A binder for this site on the cupin from an Acholeplasmataceae bacterium had to cover exposed aromatic and aliphatic side chains while accommodating the charged, mostly acidic, groups among them. All structures and binding outcomes described here were computed predictions, not experimental measurements.

Target sequence: MIENIYQDIKHLVEEEVVDEIFSSEIVKISRISSTNQTTDWFDEKWKEVAILLEGEAIIEFLDRKVEMIKGDIIKIKPHEVHRVINTSPKGLWLAIYFKDK

Starting minibinder, 91 residues: NEEEEALRKRFSGGSEENDEEIMRLIERAIRTLQELVEGNFLSEERKERIRDYIKSLRRKAAKSEGKKLLEVYIQLLRLYRLLEEIKAANQ

Modelled complex:
């Protein structure tokens, strides 16, 4: 019965791997695994809380950037444009997307 | 927002004529933004990030039609609003 966020992690060279953990009308939870890649720019309509579980990264916003290490948490507003510069050979994220009512 | 919803209604039908008009709006928005981003209210590091974002939106527009193309225009409008907010905050 135990599901573990550190089990069966897949890594792809060209892009992040997104695994759905939970999905409903108001909340989506994903595990995201990465290598040393920089993502394209995201513009998400849902609020996001992302937790870096393994690795290092820089979150670039248009007007600032945030350096992240294992255990760091970032909150991203709807339509707050950003991209992820993954700076470690392997990375793992827990991403929670939710509607703000 | 209401402006964005009005745009979605205005261009709700897919057509080549709509796509051509949206592309013209996109091109004008890009020119305006390119000029605005060079203003004295942004660090060189921020200018580079915003230039890169505009470039990515231009690439997305080239691959898009219909609703997806309109969303690129809406993203450019959001960028314009952000730049105006930063400009106002730095006065």
């Amino acid at each position: 019965m135990i599901e573990n966020i550190y089990q069966d992690i897949k890594h792809l060279v060209e892009e992040e791997v997104v695994d759905e953990i939970f999905s409903s009308e108001i909340v989506k939870i994903s595990r995201i695994s990465s290598t040393n890649q920089t993502t394209d720019w995201f513009d998400e309509k849902w609020k996001e809380v992302a937790i870096l579980l393994e690795g290092e990264a820089i979150i670039e916003f248009l007007d600032r950037k945030v350096e992240m290490i294992k255990g760091d948490i970032i909150k991203i507003k709807p339509h707050e444009v950003h991209r992820v510069i993954n700076t470690s050979p392997k990375g793992l994220w827990l991403a929670i997307y939710f509607k703000d009512k | 927002n209401e402006e964005e919803e009005a745009l979605r209604k205005r261009f709700s039908g897919g057509s080549e004529e709509n796509d051509e008009e949206i592309m013209r709006l996109i091109e004008r928005a890009i020119r305006t933004l390119q000029e605005l981003v060079e203003g004295n209210f942004l660090s060189e590091e921020r200018k580079e990030r915003i230039r890169d974002y505009i470039k990515s939106l231009r690439r997305k527009a080239a691959k898009s039609e219909g609703k997806k193309l309109l969303e690129v225009y809406i993203q450019l409008l959001r960028l314009y609003r952000l730049l105006e907010e930063i400009k106002a905050a730095n006065q």

The binder faced the target with helix 3, which included R49, D52 and Y53, and helix 4, which included Q75, R78 and L82. Each step was compared with the reference, the best design up to that point.

Step 1 was E2A+E20A+R49D+K60R. Of these residues only R49 had steady contacts, lying against target W41 and E60 and hydrogen-bonding to the backbone of F61 and L62. The set was predicted to underperform the reference. D49 kept the W41 contact and paired with target R83, but sat close to E60. Repulsion between those carboxylates was a plausible cost, though the substitution was not tested alone.

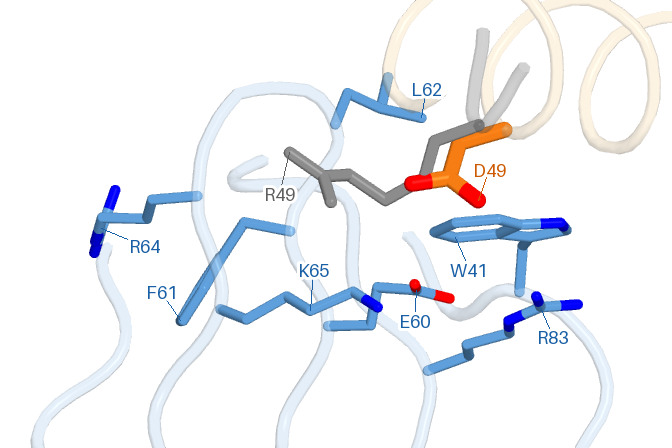
R49D near target W41, E60 and R83, with the old side chain gray, the new one orange and target residues blue. Dashes in these pictures mark polar contacts in a single prediction; a bond that most other predictions lack is treated as absent in the text.

Step 2, E45K+R46E+L79K, changed the binder residues that paired with target K65, hydrogen-bonded to the D63 backbone and grazed L62, respectively. It appeared to compromise predicted binding severely. The binder could not be placed reliably, perhaps because both charge reversals confronted the target with like charges.

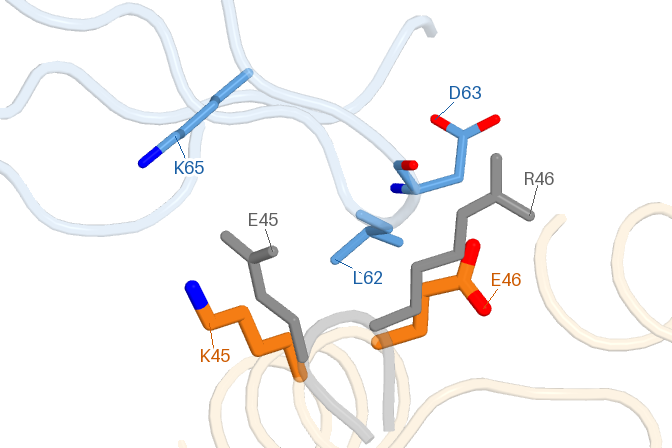
R46E and E45K beside target L62, D63 and K65.

Step 3 made R49Q alone, replacing the arginine that spanned target W41, E60 and the nearby backbone. With glutamine there, binding was expected to be far poorer. No dependable pose emerged, suggesting that a shorter, neutral amide could not stand in for arginine's reach and charge.

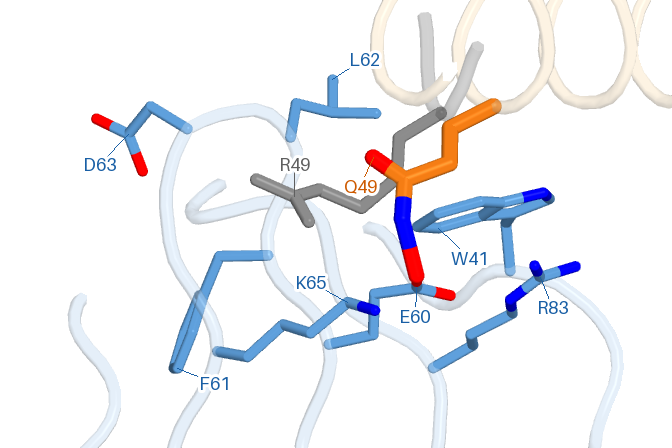
R49Q among target W41, E60, F61 and L62.

Step 4 was R46D+D52E+Q75Y. R46 had contacted target D63, D52 had bonded to W41 and R83, and Q75 had rested on D43. The computed verdict was detrimental. D46 and Y75 stayed against their partners, but the D63 backbone bond was gone, and E52 merely brushed W41 without pairing with R83. The lost polar bonds, or an acid placed beside D63, could have accounted for this.

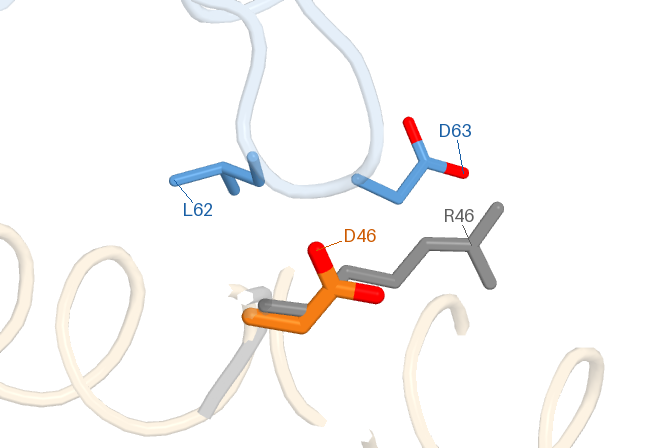
R46D next to target L62 and D63.

Step 5, R49M+Y53V+R78H, replaced the arginine over target W41 and E60, the tyrosine against W41, L62 and V81, and the arginine bonded to D43 and H79. In the prediction it fell far short of the reference. The docking became uncertain, plausibly because an aromatic surface and the charges facing E60 and D43 were removed together.

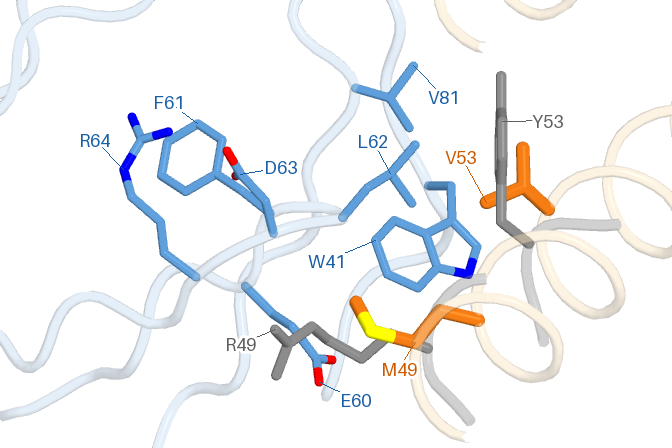
R49M and Y53V with target W41, E60, L62 and V81.

Step 6 was D52T+Y53M+I86Y. D52 and Y53 had both engaged target W41, while I86, on helix 4, had only grazed D63. Modelled binding appeared badly compromised. With no credible pose to inspect, the loss of tyrosine's flat ring was one possible cause among several.

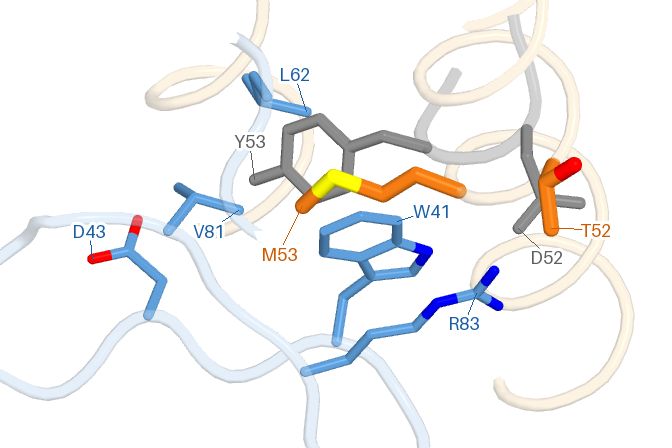
Y53M and D52T near target W41, L62, V81 and R83.

Step 7, R46M+R49L+I50V+R78A, put nonpolar residues in place of the arginines facing target D63, E60 and D43, and shortened the isoleucine against L62. Binding was predicted to be much poorer. The binder found no well-defined position, probably having lost too much of its charge complementarity to this acidic surface.

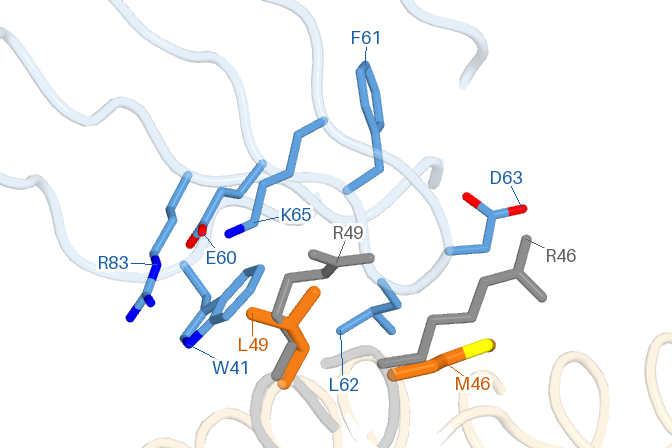
R49L and R46M alongside target W41, E60, L62 and D63.

Step 8, R46W+R49K+D52P+Y53S, altered the face of helix 3 that met target W41, E60, L62 and D63. The predicted effect was strongly detrimental, and the starting design remained the reference. No trustworthy complex was obtained. Proline may have distorted the helix and serine offered little packing surface, so lysine at 49 could not be judged separately.

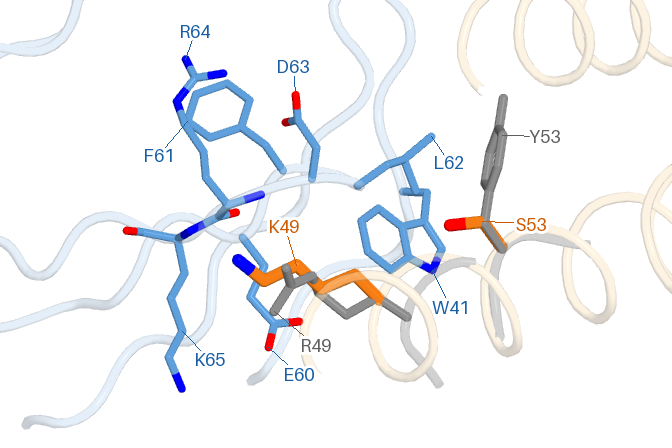
R49K and Y53S, with the variant laid onto the earlier design's pose, near target W41, E60 and L62.

Step 9, I86V, trimmed the helix 4 residue that lightly touched target D63. The variant was predicted to outperform the reference and replaced it. V86 made no lasting contact. Binder S56 gained a hydrogen bond to target D40, while R49 settled against L62 and nearer the like-charged K65. R46 and R49 lost their bonds to the target backbone. A small shift in seating may have helped, but the contacts did not clearly explain the gain.

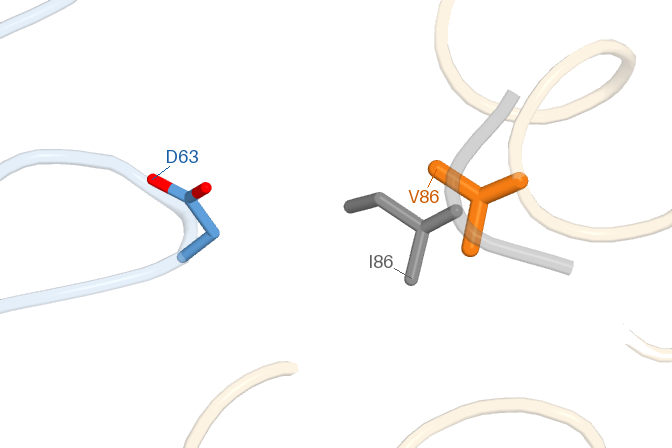
I86V beside target D63.

Step 10 added I50T+D52S+K60R, all on helix 3. I50 had lain against target L62, D52 had bonded to W41 and R83, and K60 by then reached the W41 backbone. The set appeared to boost predicted binding and was carried forward. S52 both hydrogen-bonded to W41 and nestled against it, and R60 kept the backbone bond while adding a salt bridge to D40. Together these presumably outweighed T50's fainter contact with L62 and the lost salt bridges to target R83 and K65.

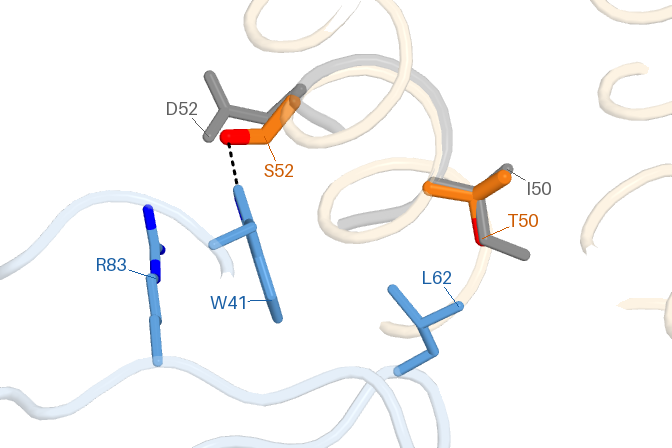
D52S and I50T with target W41, L62 and R83.

Step 11 was Y53F+R59K+R78L. Y53 had covered target W41, L62 and V81, R59 had paired with D40, and R78 had paired with D43 while leaning on H79. With these substitutions, binding was expected to be far weaker. F53 retained the ring's contacts and L78 still met H79, but K59 disengaged and both salt bridges disappeared. Lost charge pairing seemed the likeliest cause, although a role for the tyrosine hydroxyl could not be excluded.

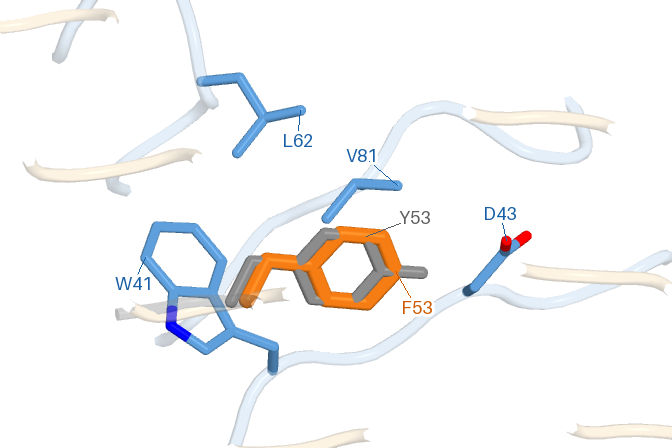
Y53F among target W41, D43, L62 and V81.

Step 12, R46K+Y53R+Q75W, changed the residues resting on target D63, on the W41, L62 and V81 patch, and on D43. The computed verdict was heavily detrimental. The binder's placement was unresolved. A charged group over the hydrophobic patch was a likely liability, as perhaps was the bulk of W75.

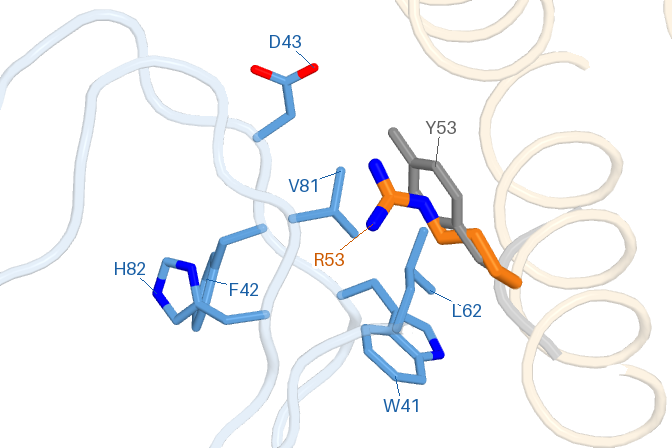
Y53R, with the variant laid onto the earlier design's pose, near target W41, L62 and V81.

Step 13 was R46K+S52A+Y53H+R60K. R46 had touched target D63, and the others had all engaged W41, with R60 also pairing with D40. The set was predicted to underperform the reference by a wide margin. No reliable pose remained, possibly because losing the serine hydroxyl and shrinking the aromatic ring loosened the hold on W41.

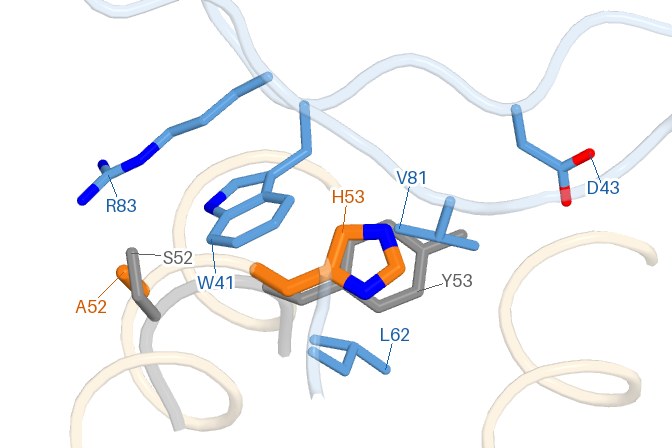
Y53H and S52A beside target W41, L62 and V81.

Step 14, R60N+R78I+L82W, replaced the arginines paired with target D40 and D43 and a leucine that by then only skimmed L62. It appeared to weaken modelled binding greatly. N60 scarcely reached D40 and I78 had no steady partner. W82 lay against L62 and binder R49 regained its bond to that residue's backbone, but these gains apparently could not offset the missing salt bridges.

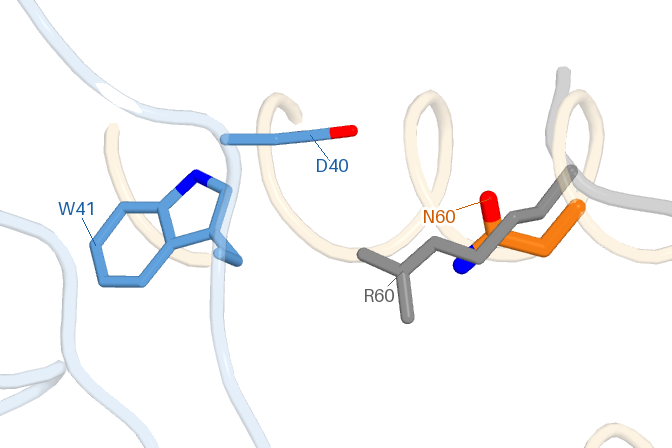
R60N next to target D40 and W41.

Step 15 was S15G+E20A+R46S+L82W. S15, in a loop, and E20, on helix 2, had no steady target contact, while R46 had rested on target D63 and L82 had skimmed L62. Binding was expected to be better, and the variant became the reference. S46 hydrogen-bonded to the L62 backbone and W82 covered L62 and D63, although binder R59 lost its salt bridge to D40. A small polar residue and a broad ring may have fitted this target loop better, but neither was tested alone.

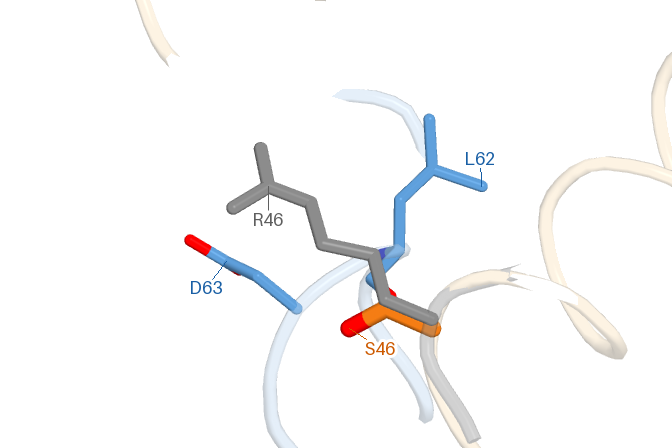
R46S alongside target L62 and D63.

Step 16, T50E, put an acid where threonine had lightly touched target L62. The predicted effect was sharply detrimental. E50 formed a salt bridge with target R83, but with the binder in a different pose. A carboxylate was probably ill suited to sitting beside leucine, and the new pairing seemingly did not repay the rearrangement.

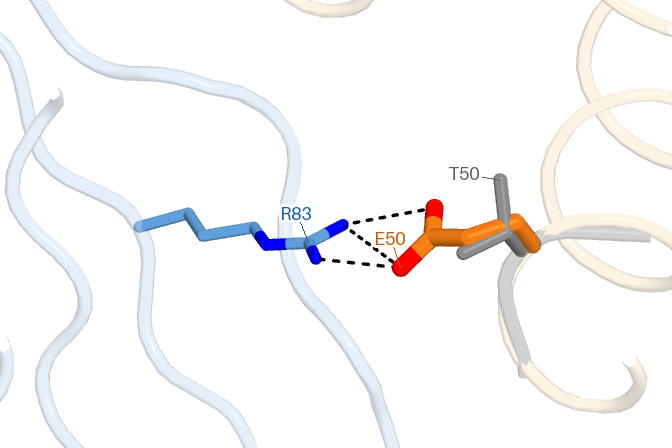
T50E and target R83, with the earlier binder laid onto the variant's pose.

The best design came from step 15 and carried S15G+E20A+R46S+I50T+D52S+K60R+L82W+I86V. It was predicted to bind far better than the start, with a confidently modelled interface.

Final sequence: NEEEEALRKRFSGGGEENDAEIMRLIERAIRTLQELVEGNFLSEESKERTRSYIKSLRRRAAKSEGKKLLEVYIQLLRLYRWLEEVKAANQ

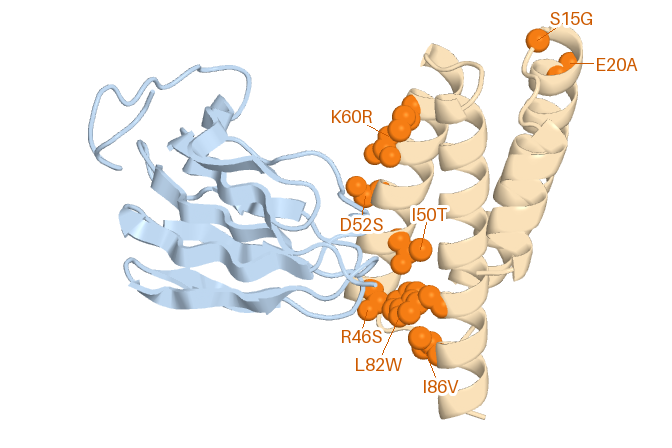
The whole final complex, with the target pale blue, the binder pale orange and side chains that differ from the start as orange spheres.

The predictions favored a helix 3 that gathered around target W41. It offered arginine at 49 to lie across W41 and L62 and pair with E60, serine at 52 to bond to W41, and tyrosine at 53 to cover W41, L62 and V81. Around that center, they favored partners for the target's acids: S56 and R60 for D40, and Q75 and R78 for D43. At the target's L62 and D63 loop, the preferred combination was serine at 46 and tryptophan at 82, with the smaller valine at 86.

The clearest things to avoid, each isolated by a single substitution, were glutamine in place of R49 and glutamate at 50. Every variant that replaced Y53 or R78 also had much poorer predicted binding, though always alongside other changes. Salt bridges to target K65 and R83 appeared dispensable, so the predictions favored spending the binder's charges on D40, D43 and E60 while keeping the hydrophobic patch under an aromatic ring.